# Side-chain changes in an antibody Fv modelled against NADH dehydrogenase assembly factor 3

A glutamate on a β-strand marks this site, where it meets three residues from the first heavy-chain loop of the starting antibody Fv. The target is bacterial NADH dehydrogenase [ubiquinone] 1 alpha subcomplex assembly factor 3, possibly a single domain of it.

Target sequence: MKLHRQVGNLRHNLQSYDELGFVIDGQHYHGGVLLAQDLLLHPWGPTHAGLLDREDFQPLLAAIPEVVLLGTGRRQHLDVTLLRTLRDSGLTVEAMDSAAACRTYGILLAEDRQVAAALLPISA

Starting Fv: VH: EVHLLESGGNLVQPGGSLRLSCAASGFFFDLYNMSWVRQAPGKGLEWVSGVRASDGSTDYADAVKGRFTITRDNSKNTLYLQMNSLRAEDTAIYYCAKELPPLELSALGSWGQGTLVTVSS VL: DIQMTQSPSSLSASVGDRVTITCQASQDISDKLAWYQQKPGKAPELRIYDADSLQTGVPSRFSGSGSGTDFTFTISSLQPEDIATYYCQQADELPYTFGPGTKVDIK

Predicted structure:
Amino acid sequence: MKLHRQVGNLRHNLQSYDELGFVIDGQHYHGGVLLAQDLLLHPWGPTHAGLLDREDFQPLLAAIPEVVLLGTGRRQHLDVTLLRTLRDSGLTVEAMDSAAACRTYGILLAEDRQVAAALLPISA
Amino acid sequence: EVHLLESGGNLVQPGGSLRLSCAASGFFFDLYNMSWVRQAPGKGLEWVSGVRASDGSTDYADAVKGRFTITRDNSKNTLYLQMNSLRAEDTAIYYCAKELPPLELSALGSWGQGTLVTVSS
Amino acid sequence: DIQMTQSPSSLSASVGDRVTITCQASQDISDKLAWYQQKPGKAPELRIYDADSLQTGVPSRFSGSGSGTDFTFTISSLQPEDIATYYCQQADELPYTFGPGTKVDIK
Repeated sequence: MKLHRQVGNLRHNLQSYDELGFVIDGQHYHGGVLLAQDLLLHPWGPTHAGLLDREDFQPLLAAIPEVVLLGTGRRQHLDVTLLRTLRDSGLTVEAMDSAAACRTYGILLAEDRQVAAALLPISA
Repeated sequence: EVHLLESGGNLVQPGGSLRLSCAASGFFFDLYNMSWVRQAPGKGLEWVSGVRASDGSTDYADAVKGRFTITRDNSKNTLYLQMNSLRAEDTAIYYCAKELPPLELSALGSWGQGTLVTVSS
Repeated sequence: DIQMTQSPSSLSASVGDRVTITCQASQDISDKLAWYQQKPGKAPELRIYDADSLQTGVPSRFSGSGSGTDFTFTISSLQPEDIATYYCQQADELPYTFGPGTKVDIK
């Protein structure tokens, strides 16, 4: 038995997405998800990007990622006031359509970056 | 809020050199492809050069290839355009532009106000 | 390089009129077409991306349509603040190329 074991960080693998949800670590989740190191929340978020508020992002404050990729559904939805509020709390949030967020998450995760993904489904 | 501020435009003689800078803020600079676009007085828009976020690869319009060099410094959130062997036809307002989605070729979502380069004897 | 054309080169219309501008690409660019508004003395601003997607904050009177080689930009009810030159741009391949522009004025 080894006296010291290196515990790997749990990194959630986002494998695919569809209109209603996401496949993460081999399992399909209907509705929104929040992904970060050692964190997978489902259900997450409101039914529409316009209803997002700062409390939806509270779980990320315990371990601030380098960047939060916000997937706002089929198209980009920018709430400048919300994004500024989140930045004041220490979160750098980049809003984009959910498909773009999924693709960007995969690339940054493969580069071993400290990335979180806050994803609404495309139907949102 | 996305802000792009170009600087370095000046009057220069043909054959001269100039370095443009674009200071970026309000977004995670590392994620986005960046471009330079120019507009000659009274003319339309012409894409000049771009640099990809994914691998730092660069592309140039034929008219500037071999004379202009685009670079980005992610640590300073700054985009540069080194312009050598300038010609009268390079006279234009030069805009810095951020591509809309991360990492992909797409529309130019945000633009600076531009910096004027004049190449005249 | 992909050549972009626009029609008309200029137009004048009354407040409240429906305005239509067309753009053609020299090859199939699928939906990779953007529309920009440039007011006199200002930088261009994105209005439409991916042929028909409205940029955030853009009024709903603006719309786009088309795919392949033929694209249309529409202002459903022209307002005084819409006086500008409008450019299309293909984003399918580098180098990005722009149409020559359409100047829109109020009568």

All structures and shifts in binding described here are computed, and none has been checked by experiment. Binder residues carry the prefix H: (heavy chain) or L: (light chain), and target residues have no prefix. Numbering is sequential along each chain rather than following an antibody scheme. Each variant is made from and compared with the running best, initially the starting Fv.

## H:L31→W

H:L31, in CDR-H1, rests against E94, the strand glutamate, and the helix residue L108. Tryptophan here is predicted to weaken binding greatly. The variant yields no reliable model of the complex, but the indole may be too bulky for a space that accommodates leucine.

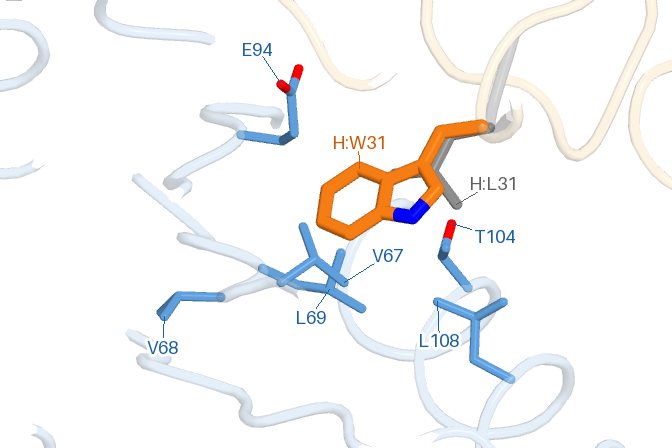
H:L31→W is overlaid on the earlier pose near V67, E94, T104 and L108, with the old side chain gray, the new one orange and target residues blue. Only one of the repeated predictions is pictured each time, with dashes for its possible hydrogen bonds; only those that persist from model to model count as bonds in the text.

## L:T56→V

In CDR-L2, L:T56 hydrogen-bonds to the backbone of Q76 and lies against L78. With valine, predicted binding is essentially unchanged, and threonine stays. The similarly shaped valine touches both Q76 and L78 but has no hydroxyl, so nonpolar contact may offset the lost hydrogen bond.

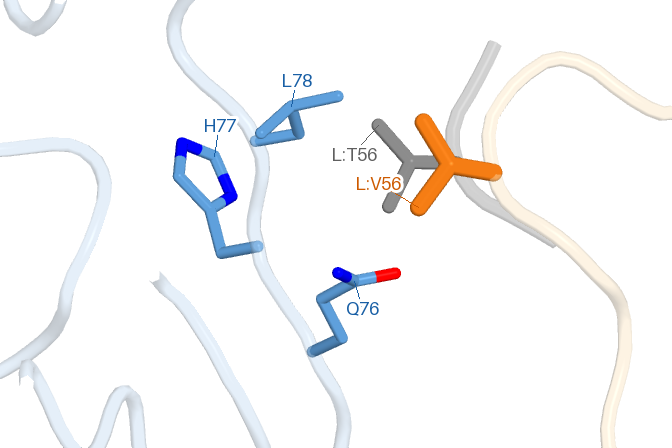
L:T56→V is shown with Q76, H77 and L78.

## H:E104→S

H:E104, in CDR-H3, forms a salt bridge with R103 on a target helix. The change to serine is predicted to impair binding severely. No dependable pose emerges, and the likely cause is that a short, neutral side chain cannot replace the charge pair.

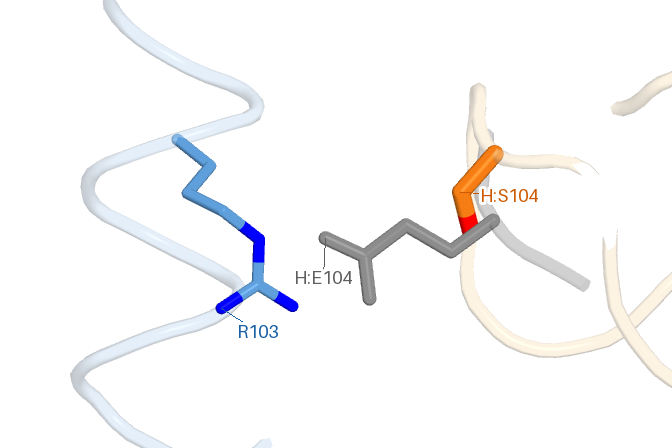
H:E104→S is shown beside R103.

## H:G26→P

H:G26, in CDR-H1, only grazes the helix residue R87. Proline is predicted to strengthen binding, and this variant becomes the running best. H:P26 sits against R87 and hydrogen-bonds to it through the backbone. The ring adds contact surface and may also stiffen the loop in a suitable shape.

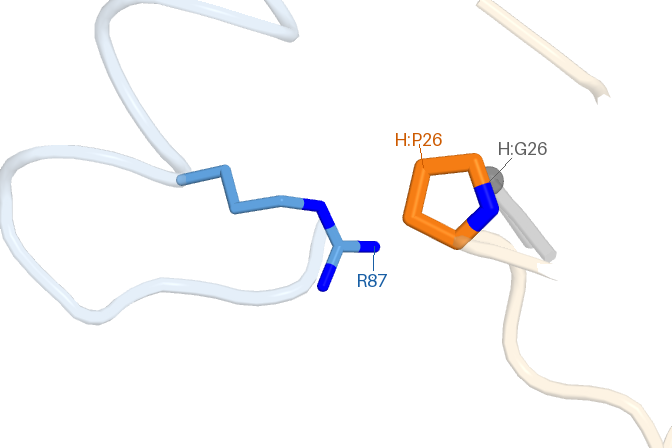
H:G26→P is shown beside R87.

## H:Y32→R

H:Y32, also in CDR-H1, lies against E94 and hydrogen-bonds to it. Arginine is predicted to weaken binding sharply, and the complex cannot be modelled with confidence. Although its charge complements glutamate, the flexible arginine probably cannot reproduce the fit of the tyrosine ring and hydroxyl.

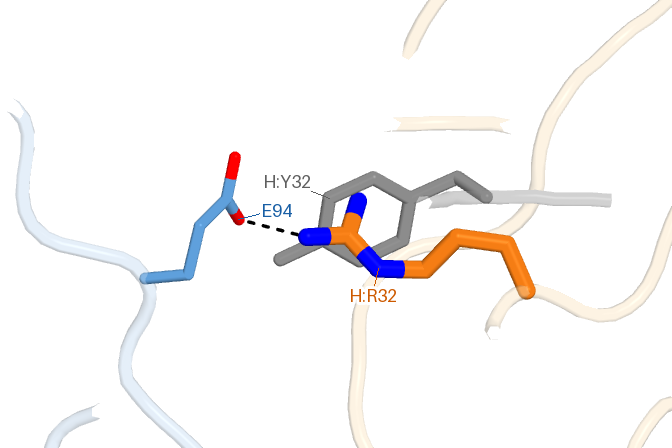
H:Y32→R is shown beside E94.

## H:L103→S

In the running best, H:L103 of CDR-H3 makes a hydrophobic contact with the helix residue I107. Substituting serine is predicted to impair binding. The resulting pose is uncertain, but a small polar residue would presumably leave I107 less well covered.

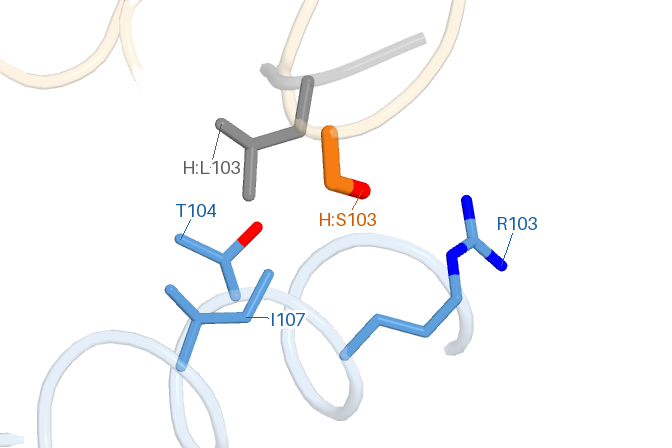
H:L103→S is shown with R103, T104 and I107.

## H:Y32→D

Aspartate replaces the tyrosine that touches and hydrogen-bonds to E94. Binding is predicted to weaken greatly, and no trustworthy pose results. As with arginine, loss of the ring may be responsible, perhaps compounded here by repulsion between two carboxylates.

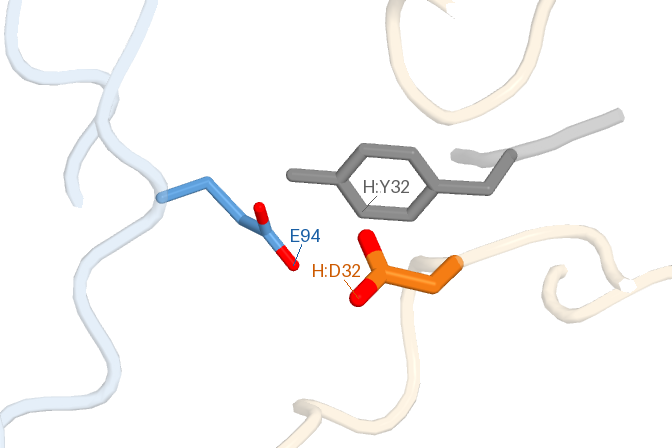
H:Y32→D is shown beside E94.

## H:P101→H

H:P101, in CDR-H3, makes only marginal contact with A100. Histidine is predicted neither to improve nor to impair binding appreciably, and it is not carried forward. It hydrogen-bonds to D97 and rests on A100, while H:L31 gains contact with V67. These added contacts do not explain the neutral result.

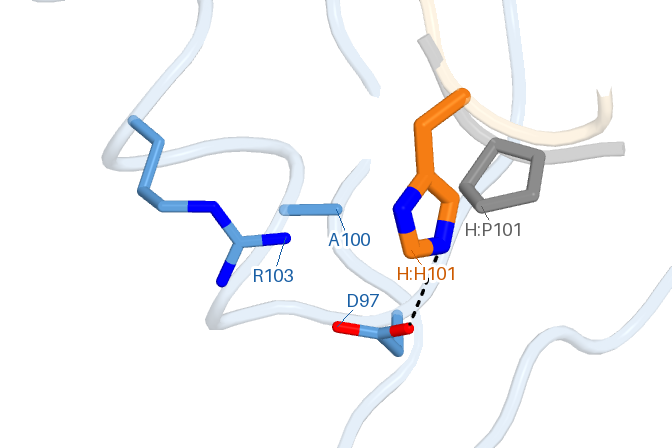
H:P101→H is shown with D97, A100 and R103.

## H:F28→K

H:F28, in CDR-H1, lies across E66, V67, T92 and E94, and its backbone hydrogen-bonds to E94. The change to lysine is predicted to improve binding and joins H:P26 in the running best.

H:K28 keeps all these contacts and adds a salt bridge with E66. Elsewhere, the framework residue L:Y49 gains a hydrogen bond to the Q76 backbone. Lysine's methylene groups seem to stand in for the ring, and the new charge pair probably outweighs the nearness of the positive R113.

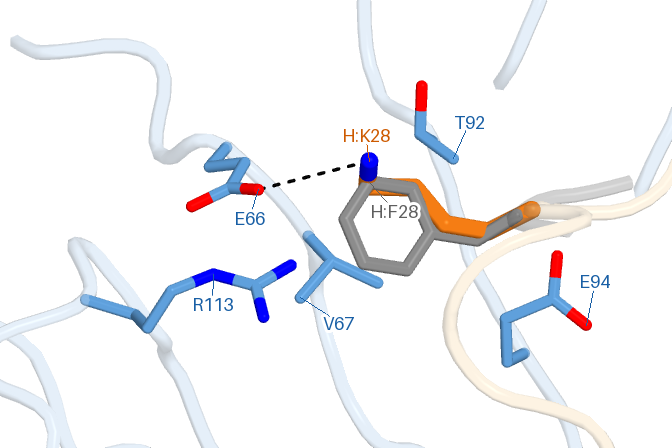
H:F28→K is shown with E66, V67, T92, E94 and R113.

## H:D30→E

H:D30, in CDR-H1, forms a salt bridge with R113 while sitting close to the like-charged E66. Lengthening it to glutamate is predicted to weaken binding. Both interactions persist, so the contacts offer no explanation. The extra methylene may make the side chain harder to position between the two charges.

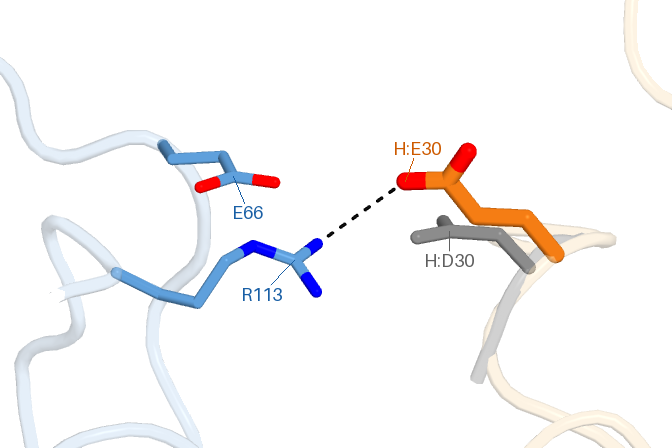
H:D30→E is shown with E66 and R113.

## H:E104→S in the presence of H:P26 and H:K28

The serine change recurs on the present running best, where H:E104 both leans on R103 and forms a salt bridge with it. It is predicted to impair binding, though by less than in the starting Fv. H:S104 scarcely reaches R103, which supports the inference that this position needs the charge or length of glutamate.

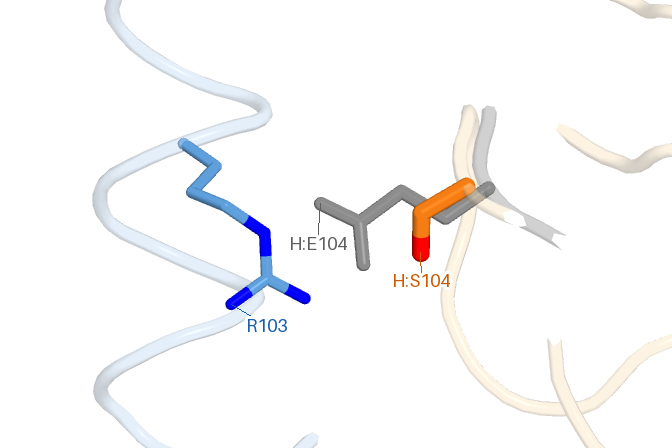
H:E104→S is shown next to R103.

## H:Y32→Q

Glutamine takes the place of H:Y32, the hydrogen-bond partner that lies along E94. The prediction is a severe weakening of binding, with no reliable placement of the Fv. Positive, negative and neutral polar replacements thus fare alike, suggesting that the aromatic shape matters more than charge.

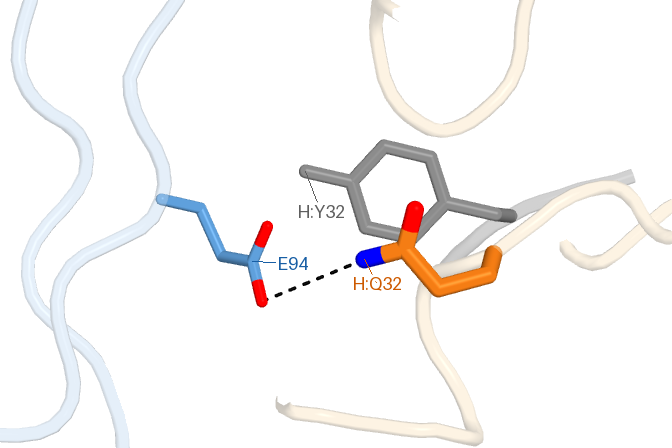
H:Y32→Q is shown beside E94.

## H:P102→L

H:P102, in CDR-H3, nestles against M96 and T104. Leucine is predicted to impair binding greatly. Its contacts cannot be assigned with confidence, but it may crowd this spot or release a backbone constraint that positions H:L103 and H:E104.

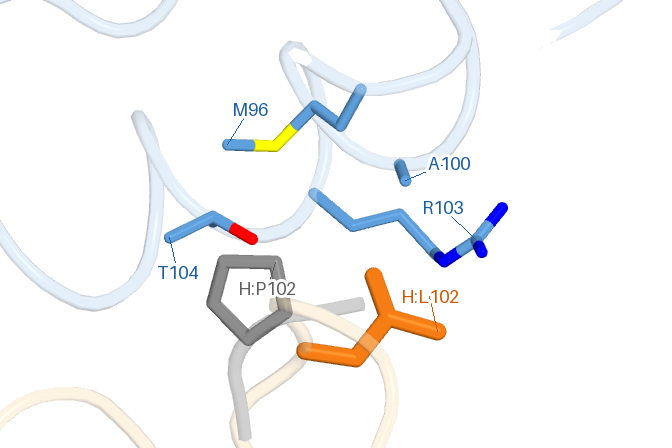
H:P102→L is shown with M96, A100, R103 and T104.

## H:P101→I

Isoleucine replaces H:P101, which still only brushes A100. This change is predicted to strengthen binding and is kept. H:I101 makes just glancing contact with D97, A100 and R103, too little to explain the gain. A β-branched, nonpolar residue may suit the loop better than proline or histidine, although histidine was tried before H:K28 was present.

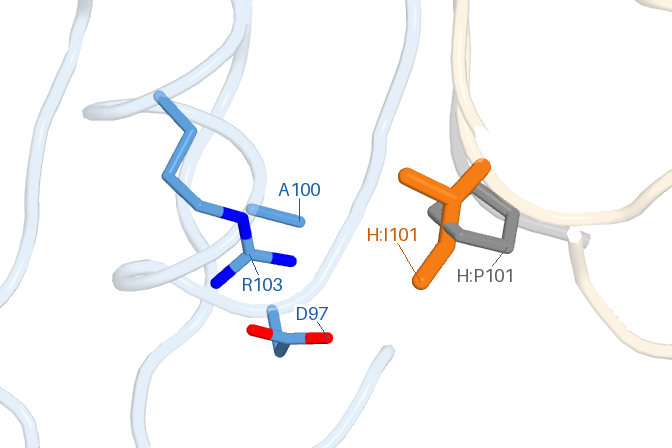
H:P101→I is shown with D97, A100 and R103.

## H:G26→P/H:F28→K/H:P101→I

The overall best design carries these three changes, which together are predicted to improve binding greatly over the starting Fv.

Final Fv: VH: EVHLLESGGNLVQPGGSLRLSCAASPFKFDLYNMSWVRQAPGKGLEWVSGVRASDGSTDYADAVKGRFTITRDNSKNTLYLQMNSLRAEDTAIYYCAKELIPLELSALGSWGQGTLVTVSS VL: DIQMTQSPSSLSASVGDRVTITCQASQDISDKLAWYQQKPGKAPELRIYDADSLQTGVPSRFSGSGSGTDFTFTISSLQPEDIATYYCQQADELPYTFGPGTKVDIK

Its interface is modelled with confidence. H:P26 still rests on R87, though without the earlier hydrogen bond, and the framework residue H:E1 touches V80. On the light chain, L:Y49 and L:T56 hydrogen-bond to the backbone of Q76, and L:T56 also bonds to that of L78.

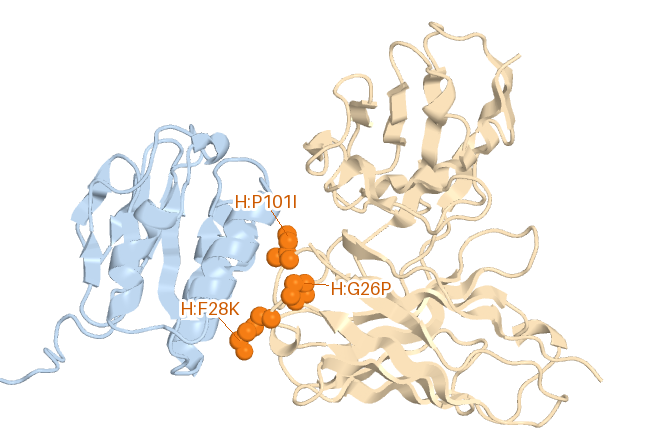
The whole final complex is shown with the target pale blue, the binder pale orange and the side chains from H:G26→P/H:F28→K/H:P101→I as orange spheres.

## What this target wants from a binder

The predictions favor an interface carried by CDR-H1 and CDR-H3. In CDR-H1, they favor tyrosine at H:32 against E94, a moderately sized hydrophobic residue at H:31 against L108, and proline at H:26 beside R87. The oppositely charged E66 and R113 are best met, among the residues tried, by lysine at H:28 and the short aspartate at H:30.

In CDR-H3, they favor proline at H:102 on M96 and T104, a hydrophobic side chain at H:103 on I107, and glutamate at H:104 opposite R103. Isoleucine is preferred at H:101 despite its sparse contacts, while L:56 accepts threonine or valine.

The predictions argue against enlarging H:30, H:31 or H:102, trimming H:103 or H:104 to serine, and exchanging the ring of H:Y32 for a nonaromatic polar side chain, even one whose charge complements E94.